# Nanobody mutations against an Ignavibacteriales T9SS domain protein

The target is a T9SS C-terminal target domain-containing protein from Ignavibacteriales.

Target sequence: MFIDDIELSMDVSSDVRDDVNINSFELKQNYPNPFNPSTVISYSIPQNAFVTLKVYNILGNEVSTLVNEQKAAGNYSVTFNASQLSTGIYFYTLQSGNYSETKKLILMK

Starting nanobody, numbered sequentially along the chain: QVQLVETGGGLVQPGGSLRLSCTASGFIFSRNVMTWYRQAPGKQRELVAVIDSDGSFTNYTDSVRGRFTISRDNTKNMVYLQMNSLKPEDTAVYYCNVFAGSSWGQGTQVTVSS

Structure prediction before any mutation:
Amino acid sequence: MFIDDIELSMDVSSDVRDDVNINSFELKQNYPNPFNPSTVISYSIPQNAFVTLKVYNILGNEVSTLVNEQKAAGNYSVTFNASQLSTGIYFYTLQSGNYSETKKLILMK
Amino acid sequence: QVQLVETGGGLVQPGGSLRLSCTASGFIFSRNVMTWYRQAPGKQRELVAVIDSDGSFTNYTDSVRGRFTISRDNTKNMVYLQMNSLKPEDTAVYYCNVFAGSSWGQGTQVTVSS
């Protein structure tokens, strides 16, 4: 579930190096960062799975849900609009099954 | 499965110091934000400190700012909490976790009394 290599790549294309990124979950740093008031969060899903992507303040309270659905394998992007939030640091977490990854985003209004 | 083991608690007099340690496994430690929480009897668990994945950002609840320092060692999958100038109100069970994590260790008891 964590790191891949090789094994078990499936039937998909052999254009391999980009395909290797699709063989694992990945949460990328949002861009732009810092941002105002919108930023793009990109992520990868290696197989059909139920996925959540949520944003939290530094106290751990959820302030937004960006993704909460079944997703096929692929690379994805979602726009986070923080126009209703205050300047500060927030965390965003991509979760699916046993996978979880959290990164920091910086809102500067 | 996520596993978190907290150590380093104990009984200490006001003004004393303790260093807590947390060993973490079951997730990619170096890609995750880590936290310390505490829970006093009869109270809700509260966030104490947070540290981002490479350690470049830290933050603290106001009651411990300037007295506690969170740090991490990504080569050992460990997170630490240095607690200085301890006060009776710091008495609690202390827990580490991955940010927004739902699995908890047993915690380590810190008791500050004269």

All structures and binding outcomes here are computed predictions, with no affinity measurements behind them.

## CDR1 and its neighbouring loops

The first mutant carries R31Y in CDR1, replacing an arginine that lies against target E101 and forms a salt bridge with it. Predicted binding is essentially unchanged, and the starting design remains the reference. Y31 still rests on E101 without the charge pairing, which suggests that the salt bridge adds little.

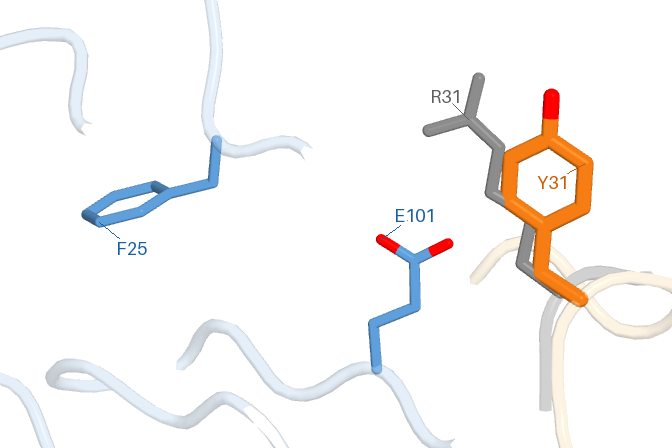
R31Y beside target F25 and E101, with the old side chain in gray, the new one in orange and target residues in blue. In every panel, a dashed line is a polar contact in that particular model; a bond that most other predictions lack is treated as absent in the text.

G26N alters a CDR1 glycine that has no stable contact with the target. The mutation is predicted to leave binding about the same and is not kept. N26 makes no lasting contact either, probably because it lies too far from the interface.

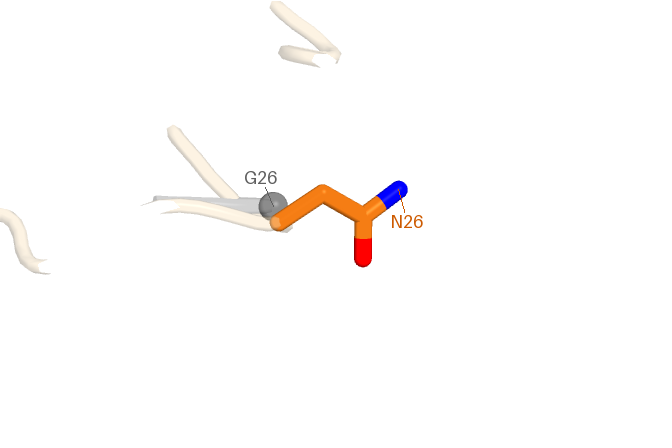
G26N, with no target residue near enough to be drawn.

The next mutant combines R31K, S56R and F99Y. In the reference, R31 pairs with target E101, S56 in CDR2 grazes target K104, and F99 in CDR3 sits against target Y56, G60, F91 and T102. Together the mutations are predicted to impair binding, and none is retained. The complex cannot be modelled reliably, so contacts do not explain the loss, and no single mutation can be blamed.

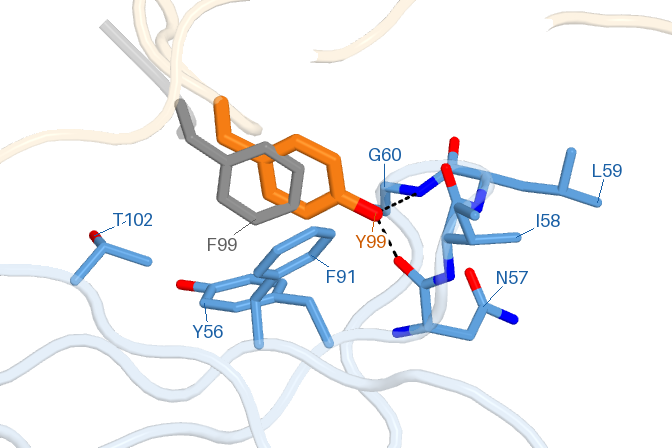
F99Y among target Y56, N57, I58, L59, G60, F91 and T102.

## The target strand from S100 to K104

D52Y replaces a CDR2 aspartate that forms a salt bridge with target K104. It is predicted to improve binding, and the mutant becomes the reference. Y52 lies against target F91, K103 and K104 and hydrogen-bonds to the K104 backbone. A ring that covers both an aromatic neighbour and the nonpolar parts of lysines, while adding a hydrogen bond, probably offers more than the lost charge pair.

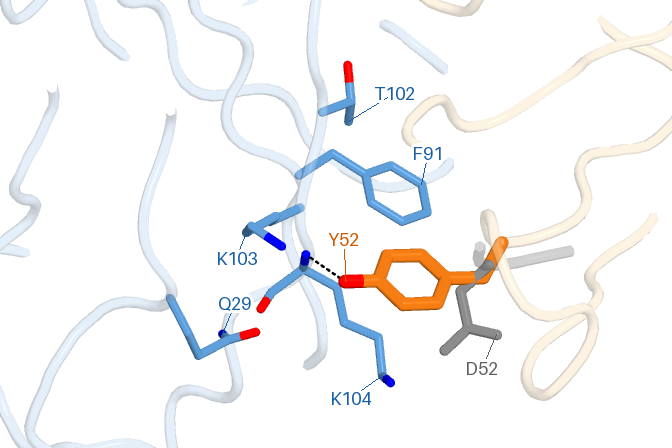
D52Y with target Q29, F91, T102, K103 and K104.

In CDR1, V33P changes a valine that touches target F91 and T102. This mutation is predicted to improve binding and is carried forward with Y52. P33 touches the same two residues, so new partners do not account for the gain. Its compact ring may fit the space better, or its restricted backbone may hold the loop in a suitable shape.

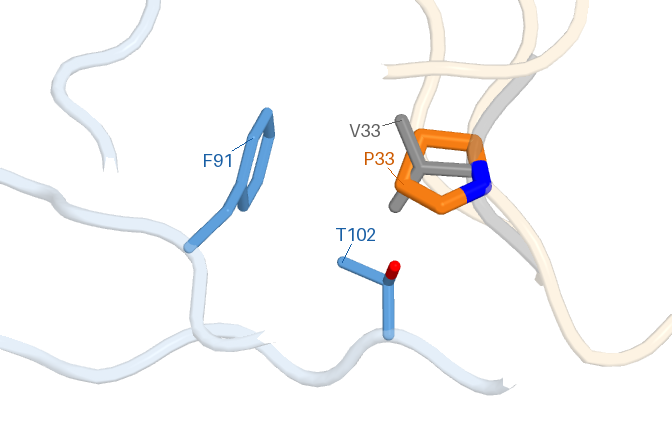
V33P against target F91 and T102.

The adjacent binder residue, N32, hydrogen-bonds to the backbone of target S100. N32R is predicted to improve binding and joins the reference. R32 hydrogen-bonds to target S100 and T102 and lies along S100 and E101, while binder F99 gains a contact with target I58. The longer side chain, with its several hydrogen-bond donors, likely engages more of this polar strand.

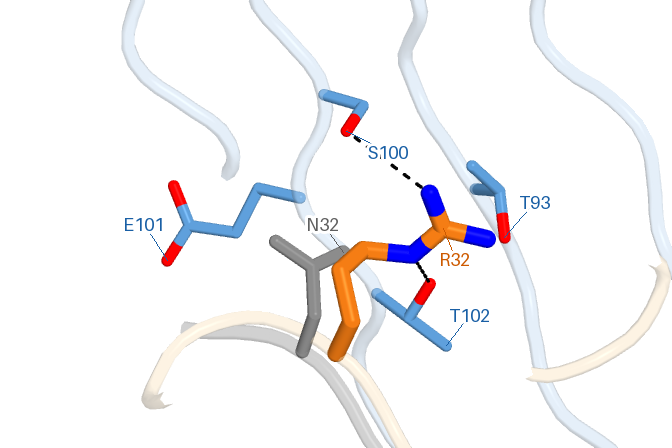
N32R alongside target T93, S100, E101 and T102.

## Target F91 and the adjoining strand

V50I, S53D and F57V are introduced together in CDR2. Beforehand, V50 contacts target F91, S53 only brushes target T102, and F57 covers target I58, I89, F91 and K104. The combination is predicted to impair binding severely and is discarded. No dependable binding arrangement emerges. Losing the ring at position 57 could uncover the hydrophobic patch, but this cannot be separated from the added bulk at 50 or the charge at 53.

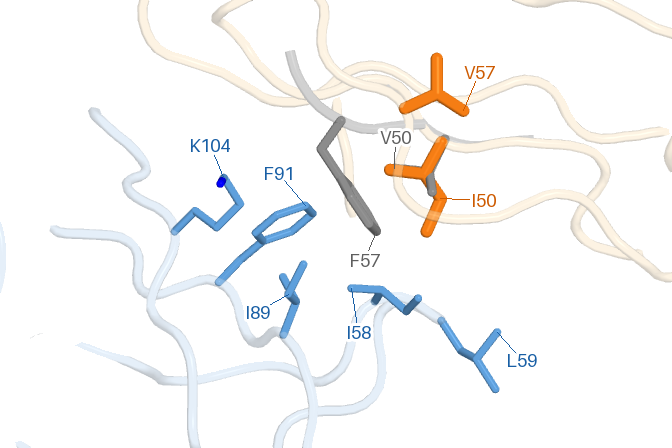
F57V and V50I laid onto the earlier design's pose, with target I58, L59, I89, F91 and K104.

P33Y puts a tyrosine where the binder's proline meets target F91 and T102. It is predicted to impair binding greatly, so P33 stays. The mutant cannot be placed on the target with confidence. A large ring may crowd this site, and any loop constraint supplied by proline is lost.

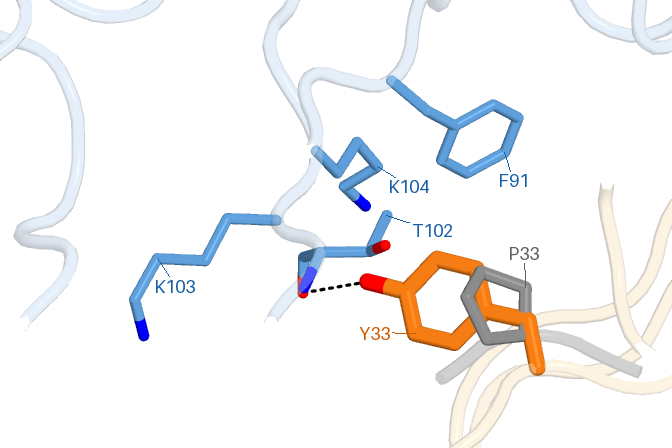
P33Y near target F91, T102, K103 and K104.

R31L changes the arginine that, in the current reference, rests on target E101 and shares a backbone-to-backbone hydrogen bond with target T102. No appreciable change in binding is predicted, and the reference keeps R31. L31 preserves both interactions. As with tyrosine earlier, the positive charge here appears dispensable.

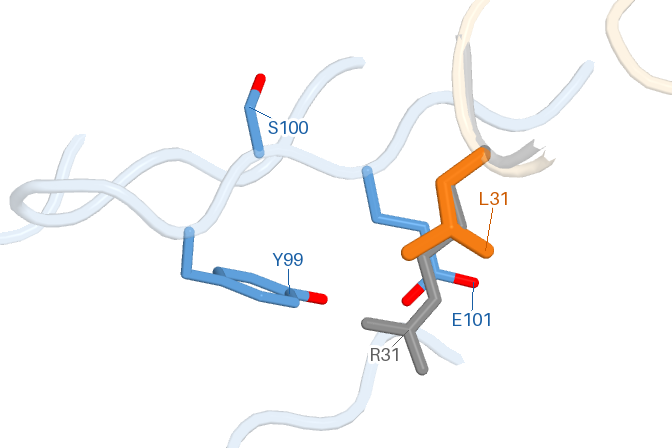
R31L beside target Y99, S100 and E101.

With P33L, an aliphatic side chain replaces the proline lying against target F91 and T102. The mutation is predicted to impair binding sharply and is dropped. There is no trustworthy model of its contacts. Since the smaller valine is accommodated in the starting design, size may matter more here than hydrophobicity alone.

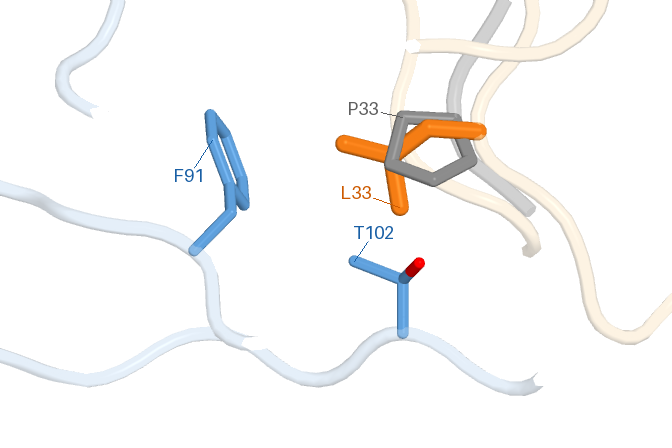
P33L with target F91 and T102.

R32G removes the binder side chain that runs along target S100 and E101, at a position hydrogen-bonded to S100 and T102. This is predicted to impair binding by a wide margin, and R32 is retained. G32 makes only a glancing contact with T102, although binder R31 now reaches target Y99. That contact apparently cannot replace the lost hydrogen bonds and packing, and glycine may also loosen the loop.

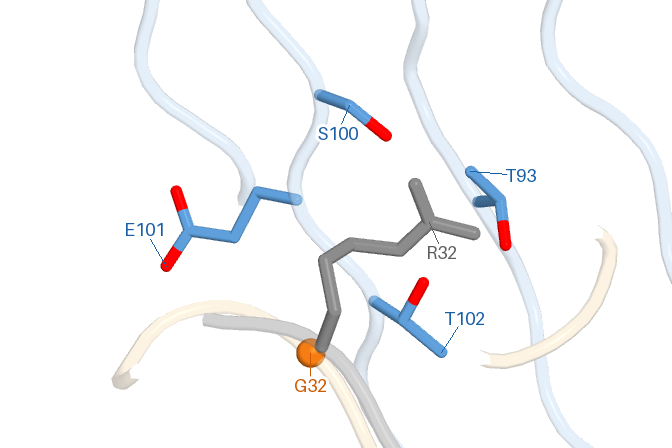
R32G alongside target T93, S100, E101 and T102.

## CDR2 and the hydrophobic patch

F57I exchanges the binder ring covering target I58, I89, F91 and K104 for a smaller, branched side chain. It is predicted to impair binding strongly and is not adopted. I57 reaches only I89 and K104, and binder V50 also loses its contact with target F91. The patch seems to need a broad aromatic surface that isoleucine cannot supply.

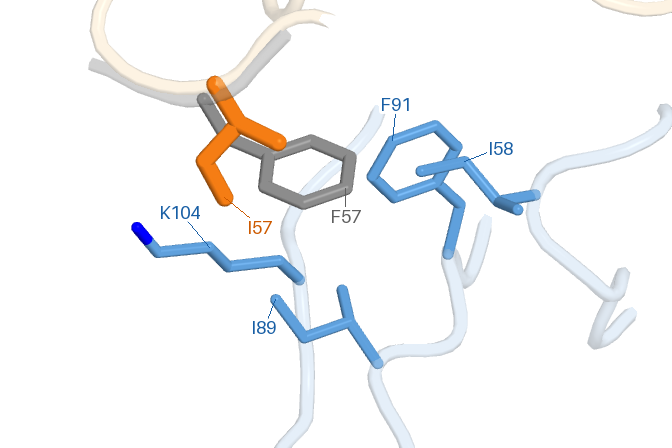
F57I against target I58, I89, F91 and K104.

Binder Y52 contacts target F91, K103 and K104 and hydrogen-bonds to the K104 backbone. Y52L is predicted to impair binding severely, so the tyrosine remains. The mutant's placement is too uncertain to assign contacts. Leucine lacks both the ring and the hydroxyl, and either loss could contribute.

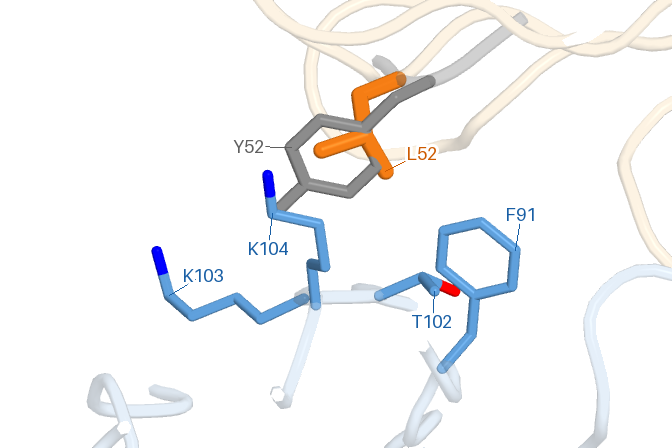
Y52L with target F91, T102, K103 and K104.

Another mutant combines R31L, S53T and F57W. In the reference, R31 contacts target E101 and the T102 backbone, S53 skims target T102, and F57 spans target I58, I89, F91 and K104. The set is predicted to improve binding, and all three mutations enter the reference. Each new residue keeps its predecessor's partners, while binder N59 loses a contact with target I58. Because R31L alone is neutral and T53 remains marginal, fuller coverage of the patch by tryptophan is a plausible explanation. No mutant isolates F57W, however, so the gain belongs to the combination.

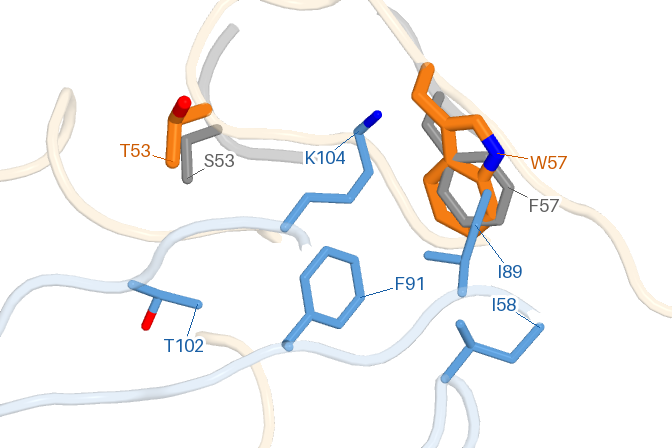
F57W and S53T with target I58, I89, F91, T102 and K104.

## Binder positions surrounding target F91

P33Y is tested on this new background, where the proline still contacts target F91 and T102. Once more it is predicted to impair binding greatly, and the reference stands. The model again settles on no reliable complex. The repeated result suggests a local restriction on size or loop shape that the mutations at 31, 53 and 57 do not relieve.

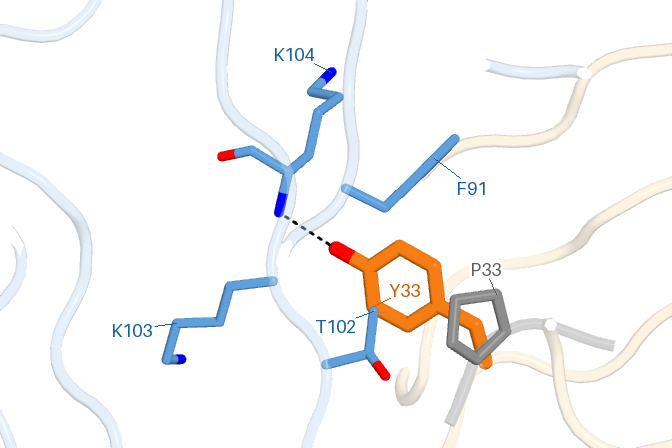
P33Y beside target F91, T102, K103 and K104.

P33K, V50F and F99V together alter one residue in each CDR. All three original residues touch target F91, with P33 also meeting target T102 and F99 also meeting target Y56, I58 and G60. The mutations are predicted to impair binding heavily and are rejected. Their contacts cannot be established. A long, charged side chain at 33, crowding at 50 and lost aromatic surface at 99 are all possible causes.

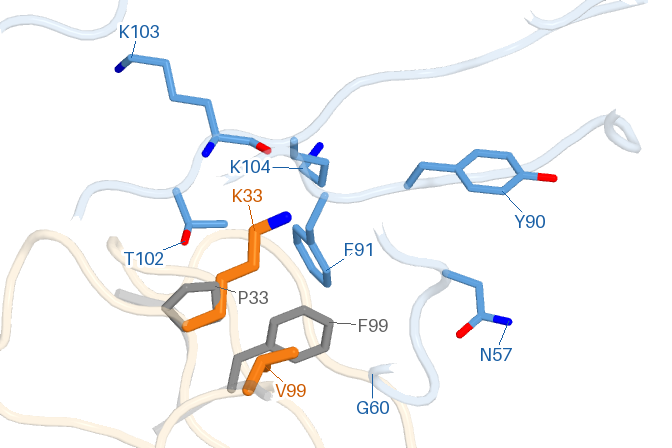
F99V and P33K laid onto the earlier design's pose, with target N57, G60, Y90, F91, T102, K103 and K104.

## The whole interface

The best design carries R31L, N32R, V33P, D52Y, S53T and F57W. Together these are predicted to improve binding greatly over the starting nanobody, and the interface is modelled with confidence.

Final sequence: QVQLVETGGGLVQPGGSLRLSCTASGFIFSLRPMTWYRQAPGKQRELVAVIYTDGSWTNYTDSVRGRFTISRDNTKNMVYLQMNSLKPEDTAVYYCNVFAGSSWGQGTQVTVSS

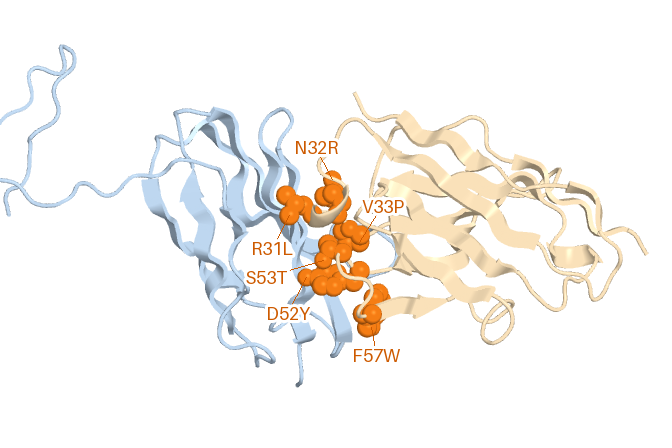
The final complex, with the target in pale blue, the binder in pale orange and the side chains that differ from the start as orange spheres.

The predictions favor a binder that surrounds target F91 and its hydrophobic neighbours with aromatic side chains. These are tyrosine at 52, which also bonds to the target K104 backbone, and tryptophan or phenylalanine at 57. Along the polar strand from target S100 to T102, they favor a long hydrogen-bond donor, arginine, at binder position 32, followed by a compact proline at 33. Binder V50 and F99 complete the enclosure of F91, while A100 meets target Y56 and framework L47 meets target L59, although none of these four is varied alone.

Binder position 31 accepts arginine, tyrosine or leucine, and neither starting salt bridge appears necessary. The changes to avoid, on these predictions, are larger side chains at 33, removal of the side chain at 32, and aliphatic replacements for the rings at 52 and 57.